The target was a BON domain-containing protein from Actinomycetes.

Target sequence: MRAGTFELVVSTVLSPALVAAFDGFTVSRIDSGRTYLVGWVDDQARLNGLLELMADLTIELVSVNRIPDVSMSD

Starting nanobody sequence, numbered sequentially and not by an antibody scheme: QVQLQESGGGLVQPGGSLRLSCAASGFTLSTGIASWVRQAPGEGREWVSSIFWKLDKAYYADSVKGRFTIARDNVKNTLYLLMDSLKSDDTAVYYCAKSEDLGSGVDDYDYWGQGTQVTVSS

Folding the sequences together gives this model.
């Protein structure tokens, strides 16, 4: 898997403590009782670690999506 | 009966250190999340640090990273906050809080202590 920016959507409003457990991720929005987290994922092992984290914390995952890179202007 | 009781607060000079304690009774600190939350006069509650028992990992607010350390003693059933390099901005009442479930809200803890005052002034 190539590195990139990912969006994680979970089916609950995360407390600041729970958000901090997602190292390298920030809340992009909270909508309809869901938290949208955006962050950099280096490789498949990191993504697997995030899935294990959510399972360990009993956080229900709604979706995982790669966000396309935005072209930088010169 | 579940109780949390903080101690160890006080007056300290900038750059000083304090250790806060939170003694738990009526249950063990063996599940869920245990946290330190602070509130400065006239401000809302600010999350400081947590330990997630299942993960055996500690997490910190950016404002305290590198200066504060959360720790636990399972034998004494006590949560600690070791505070170094204290600044005037750290002045607040510090609360110990515990939840059996991983709640969704900023203030969504099942149990709270009474708080202990930390004052950092020259």
């Amino acid at each position: 898997m190539r590195a990139g920016t990912f969006e994680l959507v979970v089916s609950t409003v995360l407390s600041p403590a729970l958000v901090a457990a997602f190292d390298g991720f920030t809340v992009s929005r909270i909508d309809s009782g869901r938290t949208y987290l955006v962050g950099w994922v280096d490789d498949q092992a990191r993504l697997n670690g995030l899935l294990e984290l959510m399972a360990d914390l009993t956080i229900e995952l709604v979706s995982v999506n790669r966000i396309p890179d935005v072209s930088m202007s010169d | 009966q579940v109780q949390l009781q903080e101690s160890g607060g006080g007056l300290v000079q900038p750059g000083g250190s304090l250790r806060l304690s939170c003694a738990a009774s009526g249950f063990t600190l063996s599940t869920g999340i245990a946290s330190w939350v602070r509130q400065a006069p006239g401000e809302g509650r600010e999350w400081v640090s947590s330990i997630f028992w299942k993960l055996d990992k500690a997490y910190y607010a950016d404002s305290v990273k590198g200066r504060f350390t959360i720790a636990r003693d399972n034998v004494k059933n006590t949560l600690y906050l070791l505070m170094d390099s204290l600044k005037s901005d750290d002045t607040a009442v510090y609360y110990c809080a515990k939840s059996e479930d991983l709640g969704s809200g900023v203030d969504d803890y099942d149990y709270w202590g009474q708080g202990t005052q930390v004052t950092v002034s020259s």

All structures here were modelled, and the effects on binding estimated from them have not been tested in the laboratory.

The first variant carried S104->L in the binder's CDR3 loop, where the serine had rested against the target's V13. The substitution was predicted to be harmless but brought no gain, so the starting design remained the incumbent, the best design so far and the parent of the next variant. The leucine only grazed target residues T12, V13, L14 and S15. A larger hydrophobic side chain generally pays off when it becomes buried, and this one apparently found nowhere to settle.

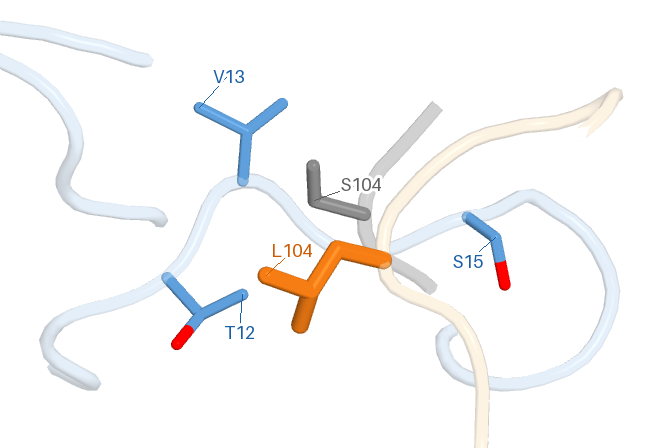
Binder substitution S104->L, with the old side chain in gray, the new one in orange and target residues T12, V13 and S15 in blue. These views use one predicted model apiece and draw its polar contacts as dashes; the text counts only contacts that most of the models share.

Next, L55->I in CDR2 was paired with S104->A. The binder's L55 had packed against L53, D56 and L57 in a helical part of the target, and S104 against the target's V13. The pair was predicted to be very helpful and became the incumbent. I55 kept the D56 and L57 contacts but lost L53, while A104 merely brushed the target's S15. Elsewhere, the binder's F52, K54 and L102 lost their packing against the target's A21, D56 and L18, respectively. These contacts did not explain the gain, and neither substitution could be credited alone.

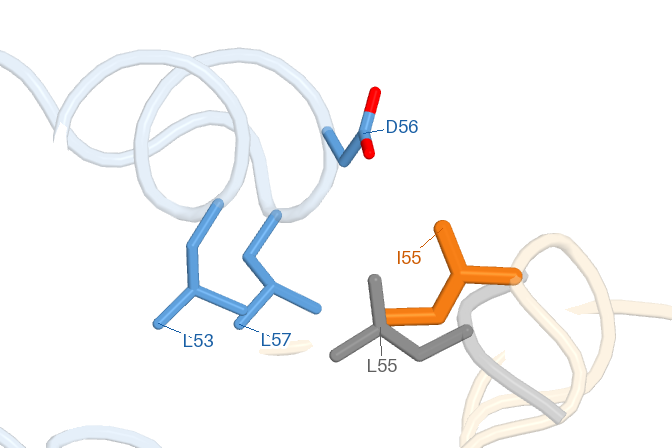
Binder substitution L55->I beside target residues L53, D56 and L57.

Y59->K in CDR2 and G103->Y in CDR3 were then tried together. Y59 had lain over the target's A20 and A21, and G103 had made only glancing contact with its S15 and L18. The combination was predicted to be very harmful and was dropped. K59 still reached both alanines and added a salt bridge to the target's D23. Y103 packed against target residues T12, L18 and I59 and hydrogen-bonded to the backbone of T58. The added contacts did not account for the loss, which could have come from either substitution.

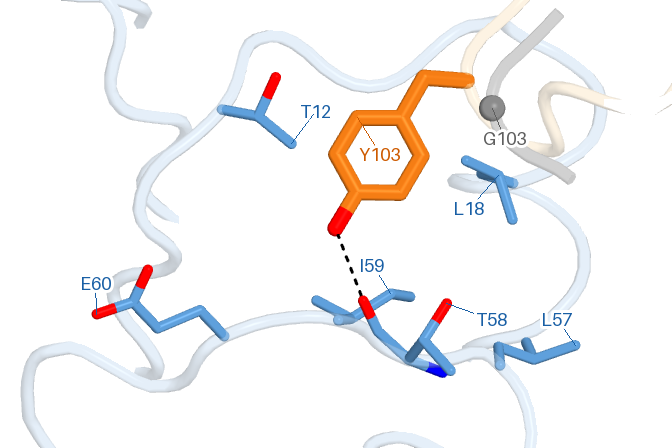
Binder substitution G103->Y among target residues including T12, L18, T58 and I59.

G103->N, made alone, replaced the same glycine that had skimmed the target's S15 and L18. It was predicted to be helpful and was carried forward. The asparagine hydrogen-bonded to the backbone of the target's V13 and S15 and to the S15 side chain, and it packed against L14 and L18. Loops often leave backbone groups available for pairing, and an amide can both donate and accept hydrogen bonds, so asparagine probably had a suitable reach and chemistry for this target loop.

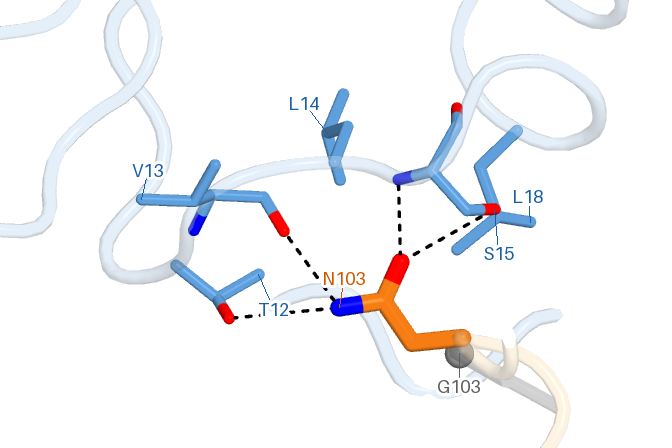
Binder substitution G103->N with target residues T12, V13, L14, S15 and L18.

Further along CDR3, G105->D was combined with D107->G. G105 had lightly touched the target's S15, whereas D107 had no lasting contact with the target. The prediction was a harmless exchange with no benefit, and the incumbent stood. D105 leaned against the target's S15 and P16, and G107 stayed out of the interface. Either the new packing was worth little or the second substitution offset it.

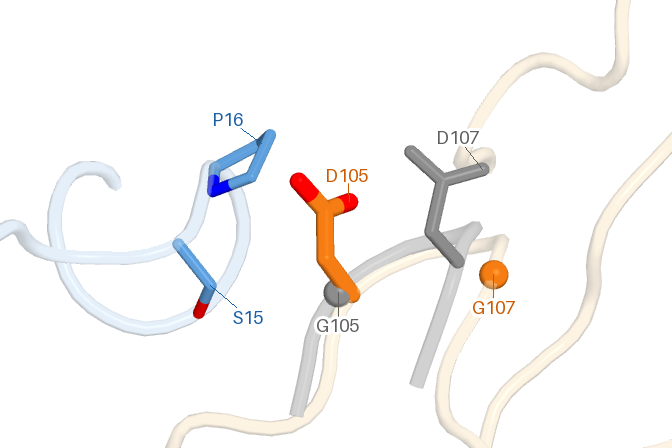
Binder substitutions G105->D and D107->G, with target residues S15 and P16.

The single substitution Y59->R replaced the tyrosine covering the target's A20 and A21. It was predicted to be very harmful. Yet the arginine maintained contact with both alanines, hydrogen-bonded to the backbone of A20 and formed a salt bridge with the target's D23. A broad aromatic ring probably suited these small nonpolar side chains better than a flexible, charged one did. Charged groups must also shed water to pair up, so a new salt bridge need not bring a net gain.

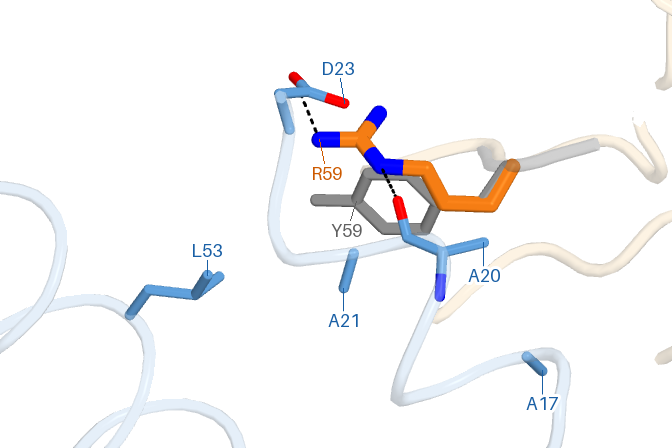
Binder substitution Y59->R near target residues including A20, A21 and D23.

A58->S in CDR2 and S99->G in CDR3 changed two binder residues that had no persistent contact with the target. Together they were predicted to be harmless, leaving the design about level, and they were not kept. Neither new residue engaged the target, which suggested that the binder tolerated these small changes outside the contact surface.

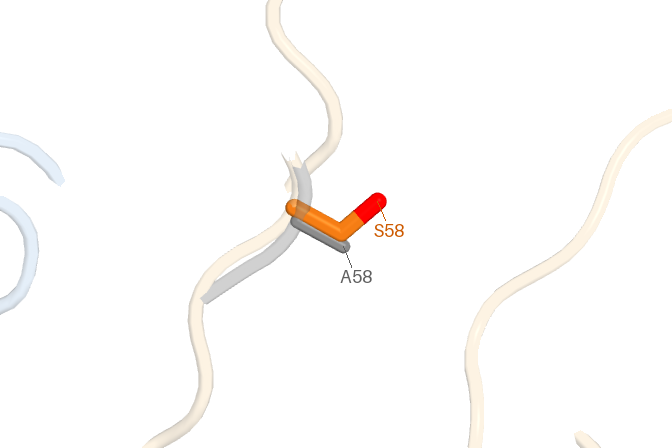
Binder substitution A58->S, with no target residue near enough to be drawn.

Another variant joined F52->V in CDR2 with N103->V. F52 had sat against the target's A17, L18 and L57, while N103 had hydrogen-bonded to its V13 and S15 and touched L14 and L18. This pair was predicted to be severely harmful. The binder could not be placed on the target reliably, so there were no new contacts to interpret. Valine has neither the reach of phenylalanine nor the polar side chain of asparagine, and either deficit may have mattered.

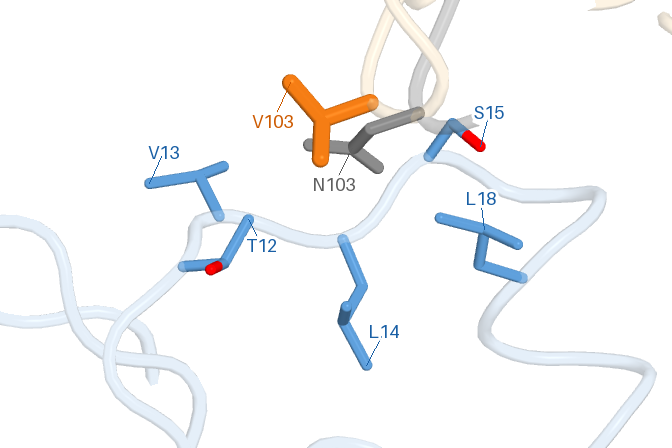
Binder substitution N103->V with target residues T12, V13, L14, S15 and L18.

A104->D put a negative charge where the binder's alanine had just reached the target's S15. The substitution was predicted to be harmless, with no real advantage, and alanine stayed. The aspartate made the same faint contact. Along with the earlier leucine result, this suggested a position at the rim of the interface, where quite different side chains could be accommodated.

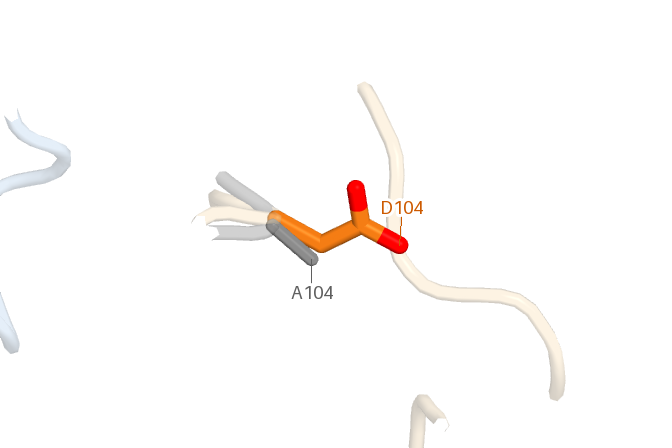
Binder substitution A104->D, with no target residue within drawing range.

W53->F in CDR2 was tried with G105->T. W53 had made no consistent contact with the target, and G105 had only grazed its S15. Predicted to be helpful, both substitutions passed into the incumbent. F53 also remained out of contact, but T105 now packed against S15. That closer fit may have contributed, although aspartate had reached S15 in an earlier pair without a net gain. An indirect effect of F53 on the shape of CDR2 was also possible, and the two could not be separated.

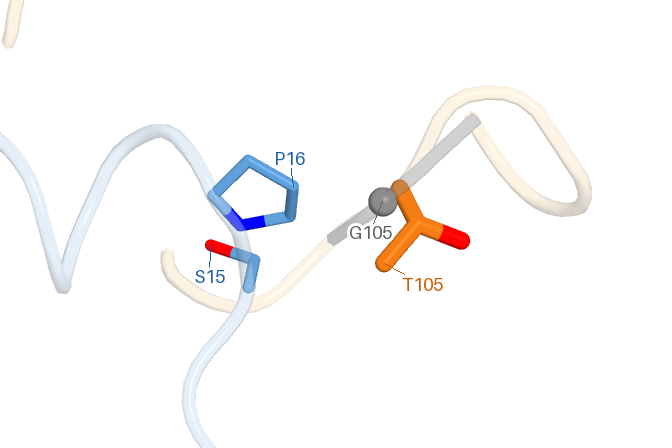
Binder substitution G105->T next to target residues S15 and P16.

L102->P and N103->E altered neighbouring CDR3 residues. In the incumbent, L102 rested on the target's L57, and N103 hydrogen-bonded to its V13 and S15 while packing against L18. The change was predicted to be very harmful. P102 still met L57 and E103 still met L18, but a hydrogen bond to the target's T12 replaced those to V13 and S15. The longer, charged glutamate may have fitted the target loop poorly, and proline may have constrained the CDR3 backbone.

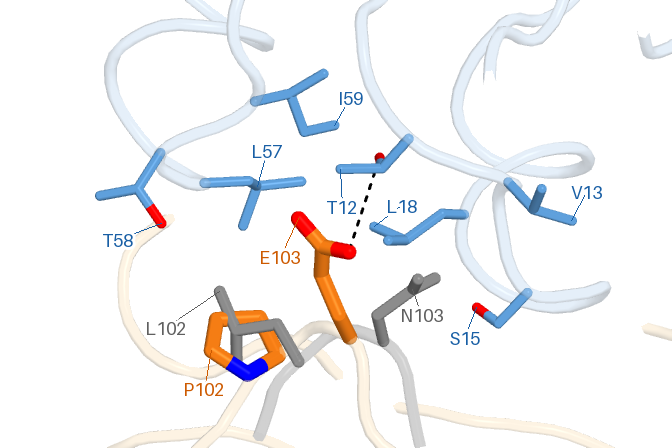
Binder substitutions L102->P and N103->E, with target residues including T12, V13, S15, L18 and L57.

F52->V then appeared alongside N103->D, replacing the ring that spanned the target's A17, L18 and L57 and the amide that bonded to its V13 and S15. The variant was predicted to be strongly harmful. V52 reached only L57. D103 retained the hydrogen bonds to S15 and the packing against L18, but lost the bond to the V13 backbone. Each position gave something up, so this variant alone could not apportion the damage.

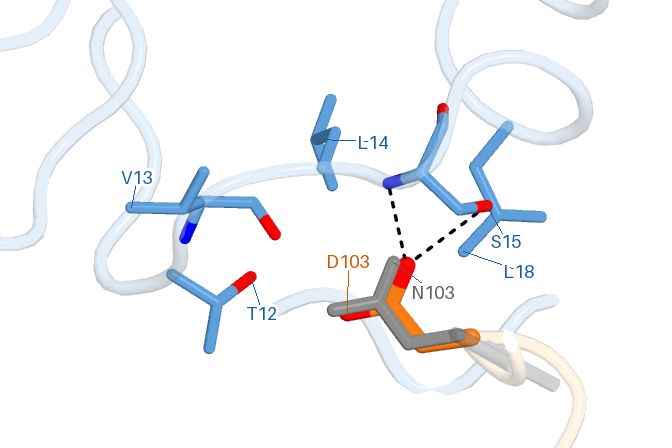
Binder substitution N103->D with target residues T12, V13, L14, S15 and L18.

On its own, N103->L exchanged the asparagine that engaged the target's V13, S15 and L18 for a nonpolar residue of similar size. The predicted effect was very harmful. Leucine lost all of those contacts and lay against the target's T12 instead. Filling the space was apparently not enough, and the value of asparagine most likely lay in its hydrogen bonds.

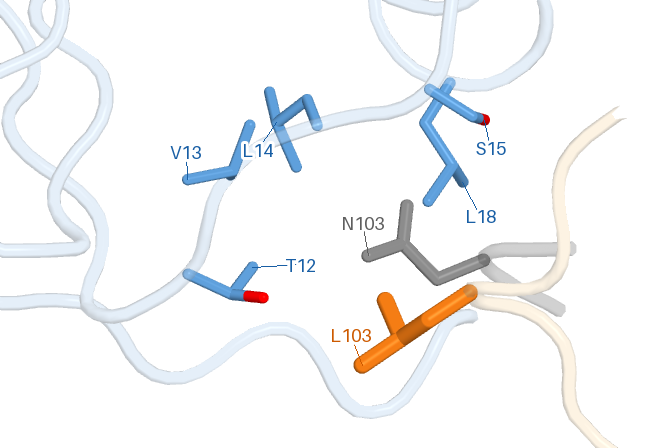
Binder substitution N103->L beside target residues T12, V13, L14, S15 and L18.

In CDR2, K54->R was combined with Y59->R. K54 was by now back in contact with the target's D56, and Y59 still covered its A20 and A21. The two were predicted to be harmful. R54 hydrogen-bonded to the backbone of D56, while R59 again touched both alanines, bonded to the A20 backbone and formed a salt bridge with the target's D23. Losing the tyrosine was the likely cost, given its earlier result. The penalty was smaller here, but the incumbent had also changed, so R54 could not be assumed to have compensated.

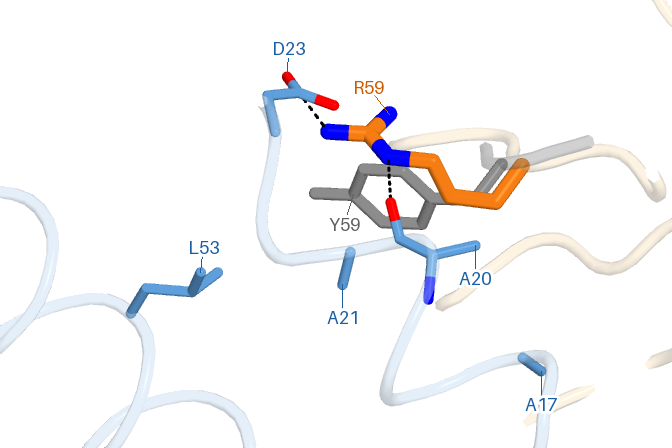
Binder substitution Y59->R with target residues including A17, A20, A21 and D23.

N103->D was also made by itself, at the asparagine that bonded to the target's V13 and S15 and touched L18. It was predicted to be harmful, though less so than when paired with F52->V. Aspartate preserved the S15 and L18 contacts but not the V13 backbone bond. Its carboxylate resembles an amide in shape but cannot donate a hydrogen bond, which probably explained the loss. Because both variants came from the same incumbent, the comparison implied that F52->V had done additional damage.

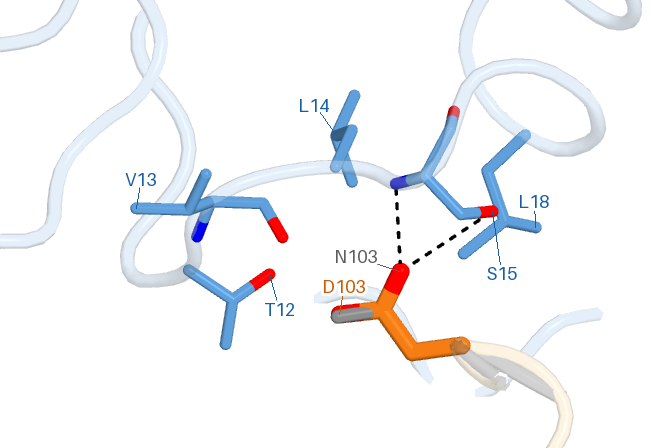
Binder substitution N103->D near target residues T12, V13, L14, S15 and L18.

L102->Y and T105->V changed the CDR3 residues that lay against the target's L57 and S15, respectively. This combination was predicted to be harmful and was set aside. Both new residues kept the same partners, so the contacts offered no clear explanation. Tyrosine may have been too bulky beside L57, or valine may have suited the polar S15 less well than threonine did.

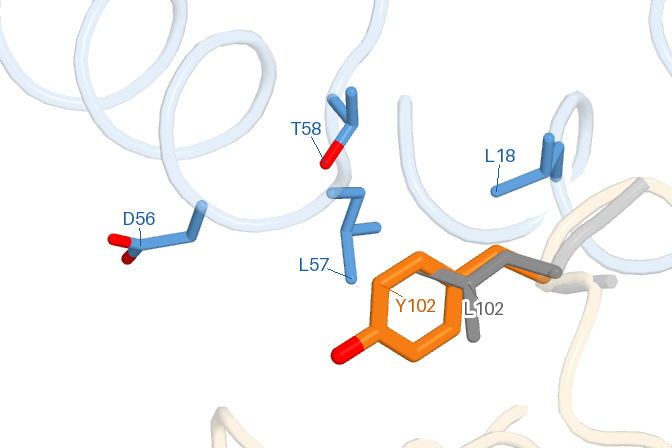
Binder substitution L102->Y with target residues L18, D56, L57 and T58.

The best design overall carried W53->F, L55->I, G103->N, S104->A and G105->T. It was predicted to bind far better than the starting design, and its interface was modelled with confidence.

Final nanobody sequence: QVQLQESGGGLVQPGGSLRLSCAASGFTLSTGIASWVRQAPGEGREWVSSIFFKIDKAYYADSVKGRFTIARDNVKNTLYLLMDSLKSDDTAVYYCAKSEDLNATVDDYDYWGQGTQVTVSS

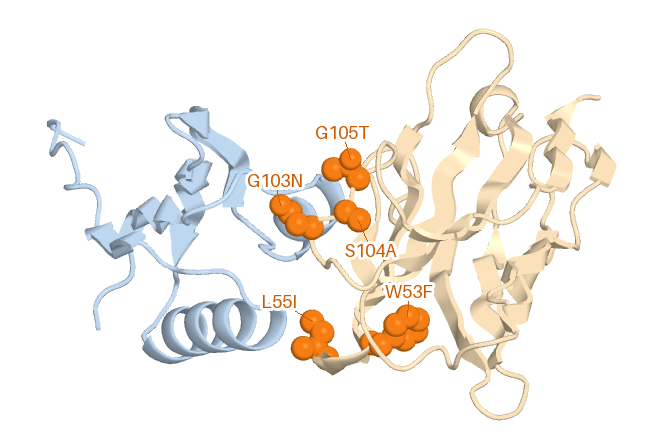
The whole final complex, with the target in pale blue, the binder in pale orange and the side chains that differ from the start as orange spheres.

Against the target's helices, the predictions favored aromatic and aliphatic side chains. The binder's framework residue W47, which was never varied, covered the target's P16, A17 and A20. In CDR2, the ring of F52 spanned the target's A17, L18 and L57, and that of Y59 covered its A20 and A21. The binder's I55 and L102 met the target's L57, and I55 and K54 lay against its D56.

Against the target's loop, the predictions favored a short, neutral hydrogen-bond donor and acceptor at binder position 103, where asparagine paired with the target's V13 and S15. Binder position 104 was tolerant. Threonine at 105 sat against the target's S15, although it, like F53, I55 and A104, was supported only as part of a pair.

The predictions argued against a positive charge in place of the binder's Y59, shrinking F52 to valine, and a nonpolar or acidic replacement for N103. Proline and tyrosine at binder position 102 were suspect too, but were never tried alone. Extra polar contacts did not make up for losing the aromatic cover on the target's helix or the amide's fit to its loop.